The starting design is a nanobody (VHH) of 122 residues, modelled against a nitroreductase domain-containing protein.

Target sequence: METQKMILSRKAIREYNGQITDFQLHQILEAANASPVAMGQYDNYRLTVIQDPATLAKMSGIYEAPTVIVVSANDAGAPAEVSAGAIVHNMELAAEDQGLGANYNMGGLSSIPAGVIPAGFTPVFGLTVGQTTETFTPREVSLDRIKTNFVK

Starting design: EVQLVESGGGVVQPGGSLRLSCAASGFTFSKYWMYWYRQAAGIERELIASIRPSGRTKYVDSVKGRFTISRDNSENTMYLQMNSLRAEDTGLYYCARDVDDDDDIDMEEKYWGQGTLVTVSS

Predicted starting complex, target first:
């Protein structure tokens, strides 16, 4: 799928009907690692893939997703937030490109059980991922949603 | 604008029944989980039931077998049928939806209705 078409077609999925494959997960993690991060300091971040049903059952706000991928950082703040935004968005597009459902997730972060996130890191942003029967079609968006001024 | 409007509350005797409604507008109702919460005086708001887009439901133990959550996606309306009401069911009942959209980031927030009062007293 062409990039612009994918960006215009994305939508939030709130109910899933199956687990993703290991190949699909690999593609999503590859997209995460291709993402730019603040000052190129990738070691400031961790990815945590949560697929264990017992762990997921203790979480709330994840729409009962079969997979949750959490980006955590060792130095919270605006640089980490910008980096996590890029990472999660690339993962969402990689999931959509494979016909998977995904949803940006901050609502589940406070319910991650102790010991799941590596010591020294704090969750910043996340993604729910799973199989979906929904189809993705591009939509029209107004350029007036975010006002633009031009400096010529 | 997301709007949730509860109705159907009232005064009822123990053992009685009430049916609450939540009229929803400003969003594609069928895409969202919907929730019922209640709040008794001096107590934090508690989740009592949830219903998924597919219609699958979950309940807290204190209302299982007595309350039934349902939705009519064609009418953009969620319901709570409350049977065998007890004094401890007295409170303000809220419908809720997660703050999440195709063009929004899911946060630990909910959109709330104004609530409808249920009083169970003899």
């Amino acid at each position: 799928m062409e990039t612009q078409k994918m960006i215009l077609s994305r939508k939030a999925i709130r109910e899933y009907n199956g687990q993703i494959t290991d190949f699909q997960l690999h593609q999503i993690l590859e997209a995460a690692n291709a993402s730019p991060v603040a000052m190129g300091q990738y070691d400031n971040y961790r990815l945590t893939v949560i697929q264990d049903p017992a762990t997921l059952a203790k979480m709330s706000g994840i729409y009962e997703a079969p997979t949750v991928i959490v980006v955590s950082a060792n130095d919270a703040g605006a640089p980490a937030e910008v980096s996590a935004g890029a990472i999660v968005h690339n993962m969402e597009l990689a999931a959509e490109d494979q016909g998977l459902g995904a949803n940006y997730n901050m609502g589940g972060l406070s319910s991650i059980p102790a010991g799941v996130i590596p010591a020294g890191f704090t969750p910043v942003f996340g993604l729910t991922v799973g199989q979906t029967t929904e189809t993705f079609t591009p939509r029209e968006v107004s350029l007036d949603r975010i006002k633009t001024n031009f400096v010529k | 604008e997301v709007q949730l409007v509860e109705s159907g509350g009232g005064v009822v005797q123990p053992g009685g029944s009430l049916r609450l409604s939540c009229a929803a507008s400003g969003f594609t109702f069928s895409k969202y989980w919907m929730y019922w919460y209640r709040q008794a005086a001096g107590i934090e708001r508690e989740l009592i039931a949830s219903i998924r887009p597919s219609g699958r439901t979950k309940y807290v133990d204190s209302v299982k077998g007595r309350f039934t959550i349902s939705r009519d996606n064609s009418e953009n309306t969620m319901y709570l049928q409350m049977n065998s009401l007890r004094a401890e069911d007295t409170g303000l009942y809220y419908c809720a939806r997660d703050v999440d959209d195709d063009d929004d980031i899911d946060m630990e927030e909910k959109y709330w209705g104004q609530g409808t009062l249920v009083t169970v007293s003899s």

All structures and binding effects here come from a computer model's assessment of the interface, and none is measured. Residues are numbered sequentially along each chain, without an antibody numbering scheme.

The binder sits mostly on target loops. Its CDR1 lies against target Arg14, and its CDR2 faces the acidic pair Glu15 and Glu64. The aspartate-rich CDR3 meets target Arg14, Arg139 and Arg145, touches Tyr63, and runs along the stretch from Asn103 to Gly107. Each round makes one replacement in the parent, meaning the best design so far.

## Round 1: position 103

Binder Asp103 goes to Phe, and predicted affinity decreases sharply. The aspartate in CDR3 forms salt bridges with target Arg139 and Arg145. The variant cannot be placed reliably on the target, plausibly because a neutral ring offers these arginines no countercharge.

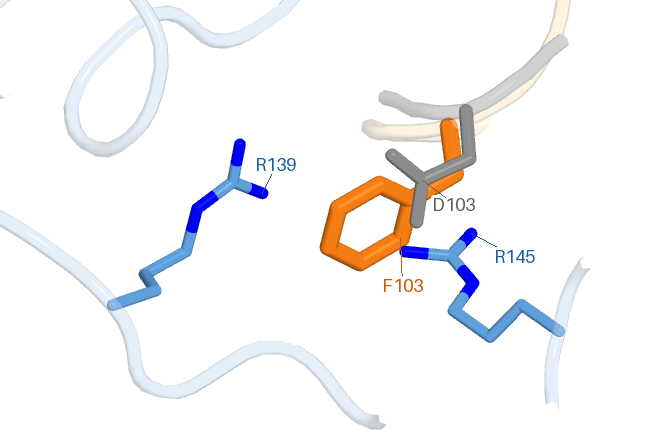
Asp103 to Phe beside target Arg139 and Arg145, with the old side chain gray, the new one orange and target residues blue. The close-ups each come from a single predicted structure, whose polar contacts are dashed; only those that persist from model to model count as bonds in the text.

## Round 2: position 52

Changing binder Arg52 to Ser in CDR2 increases predicted affinity. Arginine rests against target Glu15 and pairs with Glu64, whereas serine hydrogen-bonds to Glu15. Binder Trp33, Arg56 and Asp98 gain packing against target Arg14, Glu15 and Tyr63, respectively, so the smaller residue may let the loops settle closer. This variant becomes the parent.

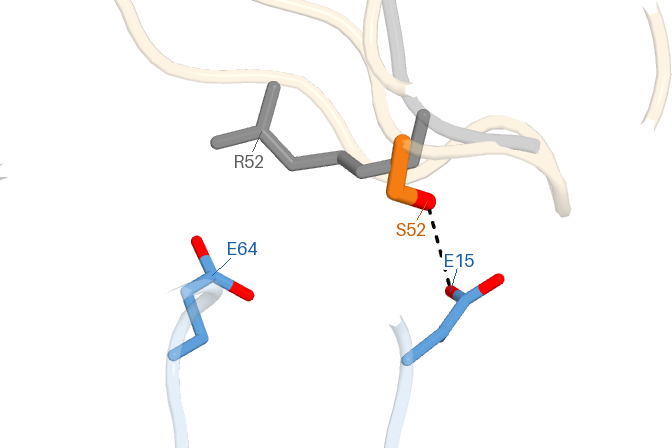
Arg52 to Ser, with target Glu15 and Glu64.

## Round 3: position 52

The predicted effect of binder Ser52 to Tyr is strongly negative. Serine's hydrogen bond to target Glu15 belongs to a well-defined arrangement, but the variant has no dependable placement. Tyrosine also has a hydroxyl, though its ring is probably too bulky here.

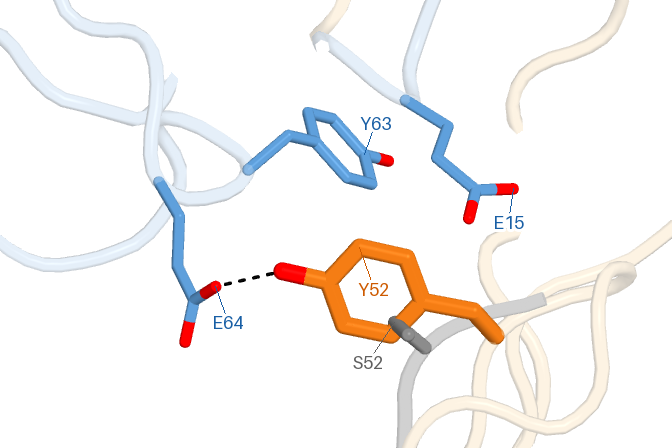
Ser52 to Tyr, with target Glu15, Tyr63 and Glu64.

## Round 4: position 32

With binder Tyr32 to Arg in CDR1, predicted affinity decreases. The aromatic ring lies against target Arg14, and its replacement puts a second positive charge there, which likely repels it. CDR3 hydrogen bonds also rearrange, with binder Asp100 losing those to target Tyr63 and Asn103.

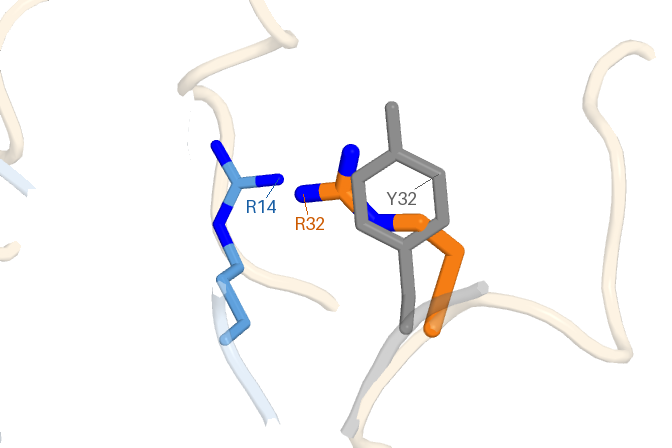
Tyr32 to Arg, with target Arg14.

## Round 5: position 103

Binder Asp103 to Pro brings a large decrease in predicted affinity. The charge that pairs with target Arg139 and Arg145 is gone, and the model finds no convincing way to seat the variant. Proline may also restrict the CDR3 backbone unfavorably.

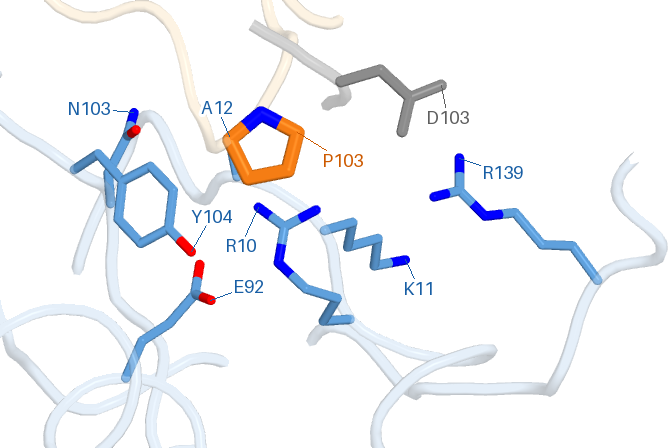
Asp103 to Pro, laid onto the parent's pose, with target residues including Arg10, Lys11, Ala12 and Arg139.

## Round 6: position 103

Binder Asp103 to Phe, now on the Ser52 parent, has a negative predicted effect. This time the complex can be interpreted: the ring lies against target Arg139 and Arg145, but both salt bridges are lost, as is one between binder Asp102 and target Arg14. Packing appears to be a poor substitute for charge pairing here.

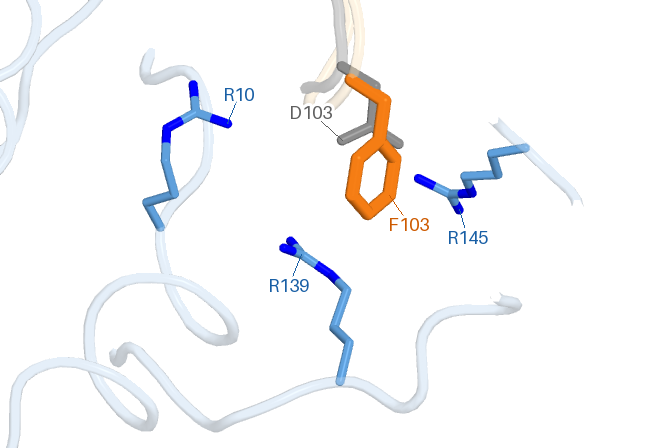
Asp103 to Phe, with target Arg10, Arg139 and Arg145.

## Round 7: position 54

Predicted affinity decreases when binder Ser54 goes to Arg in CDR2. Serine hydrogen-bonds to target Glu15 through both backbone and side chain. Arginine trades these bonds for packing and a salt bridge, while binder Ser52 loses its own bond to Glu15. The glutamate seems better served by several short hydrogen bonds.

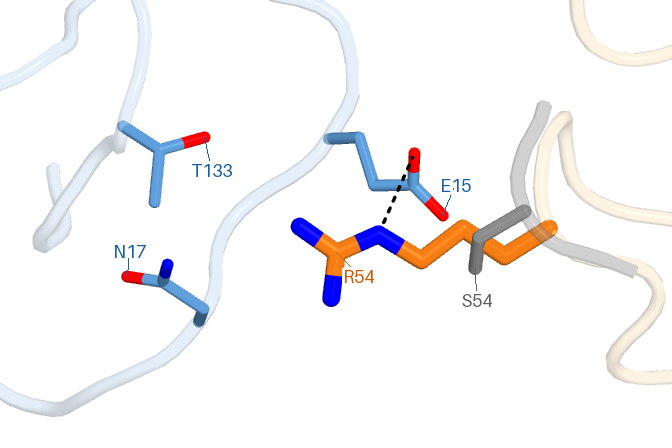
Ser54 to Arg, with target Glu15, Asn17 and Thr133.

## Round 8: position 52

Binder Ser52 to Asp decreases predicted affinity steeply. No trustworthy pose emerges, so the new contacts are unknown. A likely cause is repulsion, since a carboxylate replaces the hydroxyl that bonds to negatively charged target Glu15.

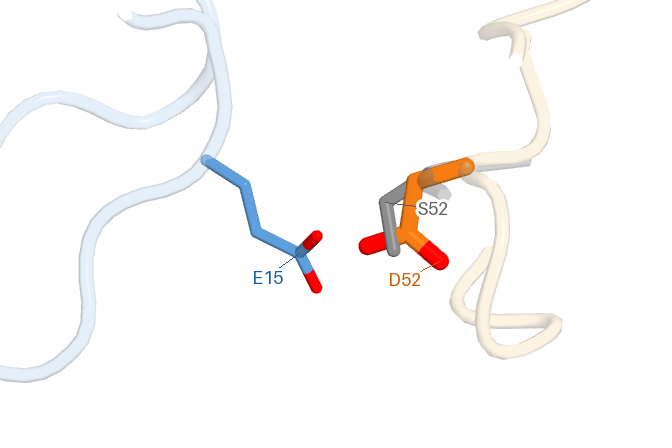
Ser52 to Asp, with target Glu15.

## Round 9: position 105

Binder Ile105 to Leu in CDR3 leaves predicted affinity essentially unchanged. Isoleucine touches target Tyr104, Met106 and Phe125, while leucine keeps only Tyr104. Either aliphatic side chain apparently suffices on this hydrophobic patch. The parent retains isoleucine.

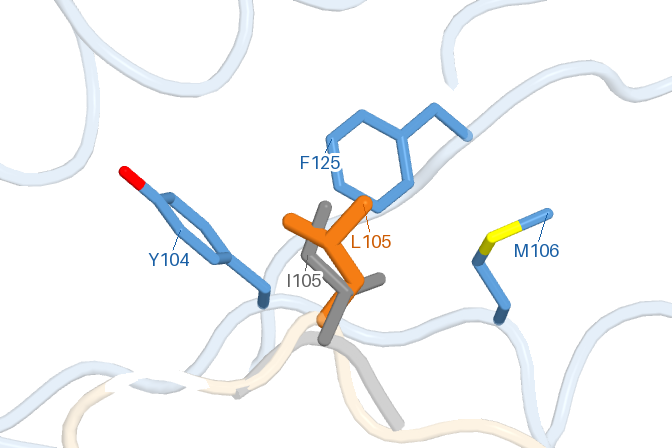
Ile105 to Leu, with target Tyr104, Met106 and Phe125.

## Round 10: position 52

For binder Ser52 to Lys, the predicted effect is negative. Lysine gives up the hydrogen bond to target Glu15 and forms a salt bridge with Glu64, much like the original arginine. Binder Pro53 and Arg56 stop packing against Glu15, again suggesting that a long side chain holds CDR2 away.

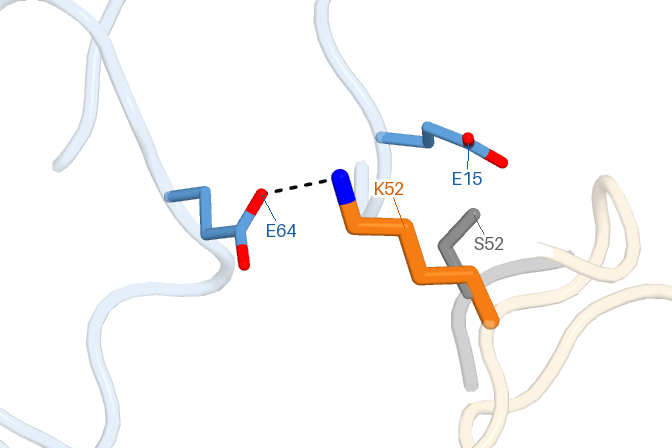
Ser52 to Lys, with target Glu15 and Glu64.

## Round 11: position 54

Changing binder Ser54 to Gly decreases predicted affinity. The backbone hydrogen bond to target Glu15 survives, but the side-chain bond goes, along with the one from binder Ser52. Together with round 7, this suggests that the hydroxyl helps organize CDR2 around the glutamate.

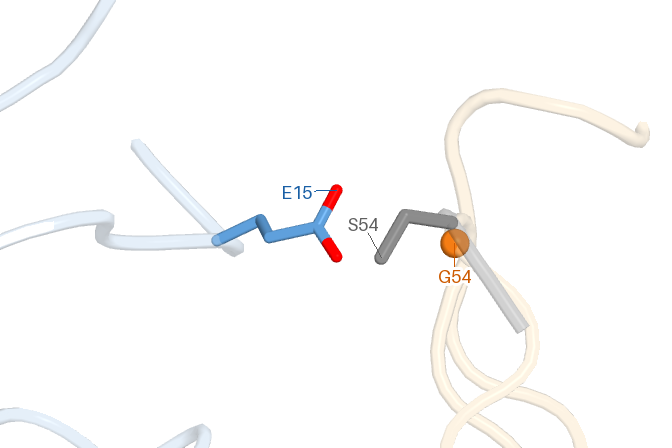
Ser54 to Gly, with target Glu15.

## Round 12: position 106

Binder Asp106 to Tyr in CDR3 has a positive predicted effect. In the parent, aspartate makes only a backbone-to-backbone hydrogen bond with target Met106. Tyrosine keeps it, adds another to Gly107, and lies against Gly61 and Gly107. Glycines leave the main chain exposed, which probably suits a flat ring. Tyr106 is carried forward.

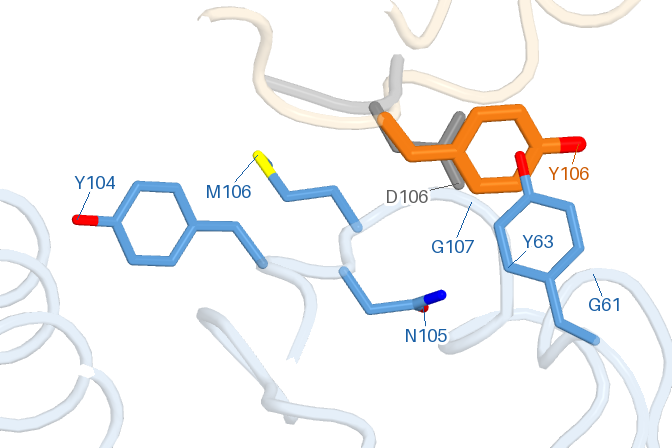
Asp106 to Tyr, with target Gly61, Tyr63 and Tyr104 through Gly107.

## Round 13: position 108

Predicted affinity increases with binder Glu108 to Gly in CDR3. Glutamate contacts target Gly107 and hydrogen-bonds to Ser110, while glycine only grazes Gly107, so local contacts do not explain the gain. It may come from CDR1, where binder Lys31 gains a salt bridge to target Glu134 and binder Tyr32 a hydrogen bond to target Arg14. The parent now includes Gly108.

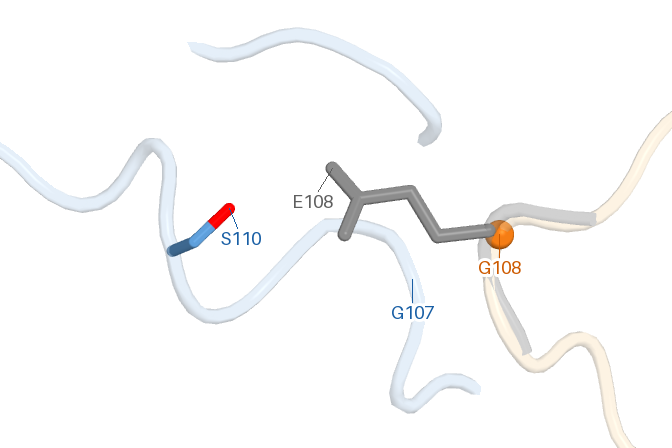
Glu108 to Gly, with target Gly107 and Ser110.

## Round 14: position 106

Binder Tyr106 goes to His, and predicted affinity decreases. Histidine keeps the backbone bonds and adds hydrogen bonds to target Gly61 and Tyr63, but no longer packs against Gly107. The two CDR1 contacts gained in round 13 also disappear. Coverage by the larger ring may matter more than added polar contacts.

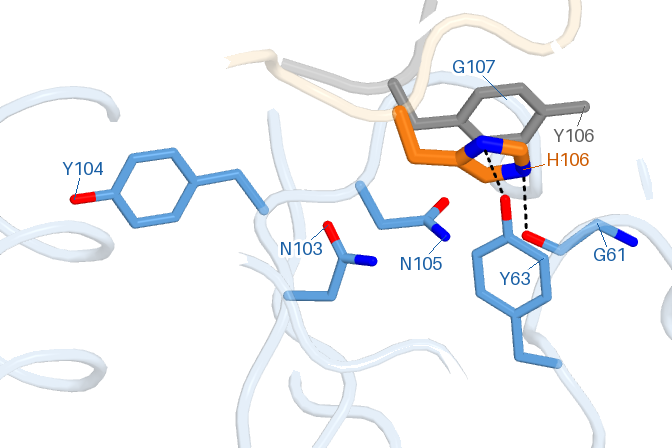
Tyr106 to His, with target residues including Gly61, Tyr63, Asn105 and Gly107.

## Round 15: position 103

The predicted effect of binder Asp103 to Glu is negative. Both acids form salt bridges with target Arg139 and Arg145, so charge alone cannot account for it. The extra methylene may shift the binder, consistent with Lys31 and Tyr32 losing their bonds to target Glu134 and Arg14.

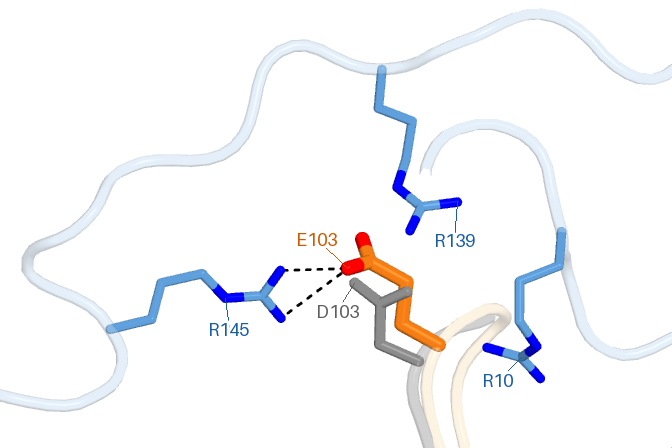
Asp103 to Glu, with target Arg10, Arg139 and Arg145.

## Round 16: position 56

Binder Arg56 to Tyr in CDR2 decreases predicted affinity. Arginine bridges target Glu15 and Glu64, whereas tyrosine reaches only Glu64, through packing and a hydrogen bond. Among other shifts, binder Lys58 picks up a salt bridge to Glu64, but a cation shared between both acids seems preferable.

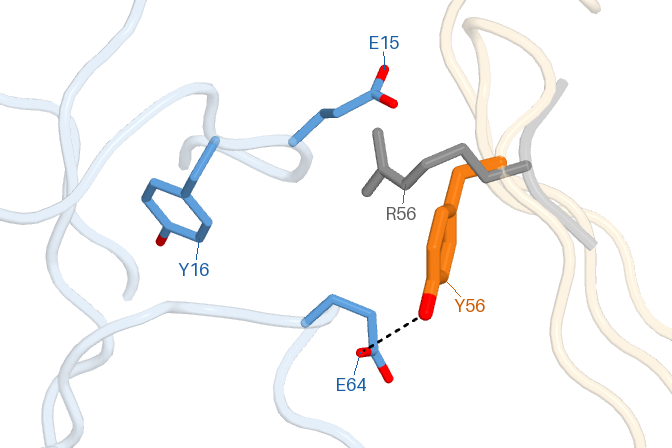
Arg56 to Tyr, with target Glu15, Tyr16 and Glu64.

## Round 17: position 98

With binder Asp98 to Tyr in CDR3, the predicted effect is strongly negative. Aspartate sits against target Tyr63 and hydrogen-bonds to it, while the new ring contacts Gly61 instead. Binder Lys31 loses its bonds to target Arg14 and Glu134, and binder Asp100 its bond to target Asn103, suggesting that the added bulk disturbs much of the interface.

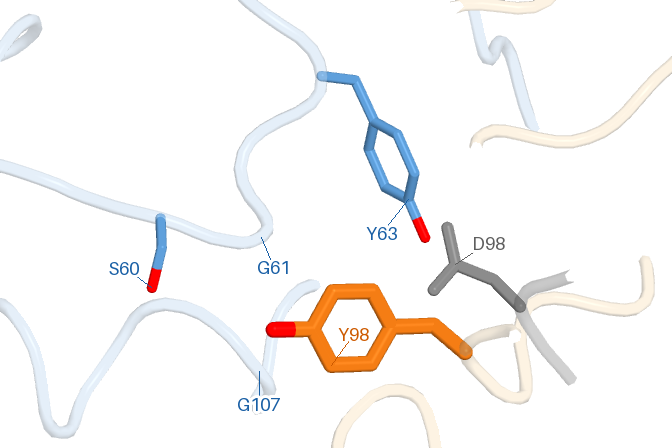
Asp98 to Tyr, with target Ser60, Gly61, Tyr63 and Gly107.

## What the predictions favor

The best design of the series carries Arg52 to Ser, Asp106 to Tyr and Glu108 to Gly. Its predicted affinity is far above that of the start, and its interface is modelled with confidence.

Final design: EVQLVESGGGVVQPGGSLRLSCAASGFTFSKYWMYWYRQAAGIERELIASISPSGRTKYVDSVKGRFTISRDNSENTMYLQMNSLRAEDTGLYYCARDVDDDDDIYMGEKYWGQGTLVTVSS

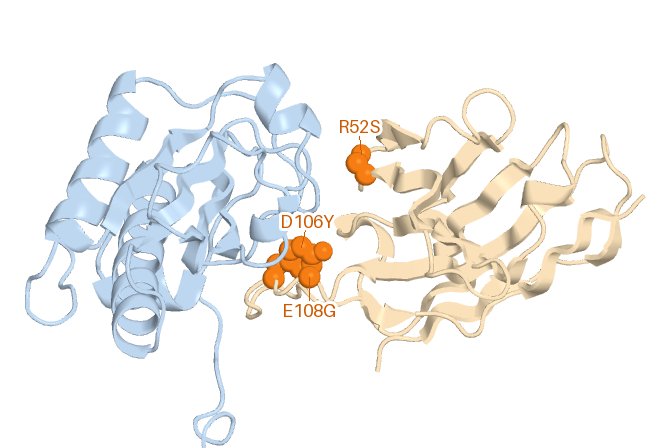
The final complex, with the target pale blue, the binder pale orange and side chains that differ from the start as orange spheres.

In CDR3, the predictions favor short acids: Asp103 for target Arg139 and Arg145, and Asp98 for target Tyr63. They prefer tyrosine at binder position 106, against target Gly61 and Gly107, and glycine over glutamate at 108. Position 105 accepts isoleucine or leucine.

In CDR2, they favor small, neutral hydrogen-bond donors, Ser52 and Ser54, around target Glu15, with binder Arg56 spanning target Glu15 and Glu64. In CDR1, the ring of Tyr32 suits target Arg14. Binder Trp33, Asp100 and Asp102 also engage the target, but their importance is untested.

The replacements to avoid, by these predictions, put like charges beside target Arg14 or Glu15, add bulk at binder positions 52, 54 or 98, remove the Ser54 hydroxyl or the Arg56 charge, or neutralize or lengthen Asp103. Around target Glu15, a new salt bridge does not make up for losing the serine hydrogen bonds.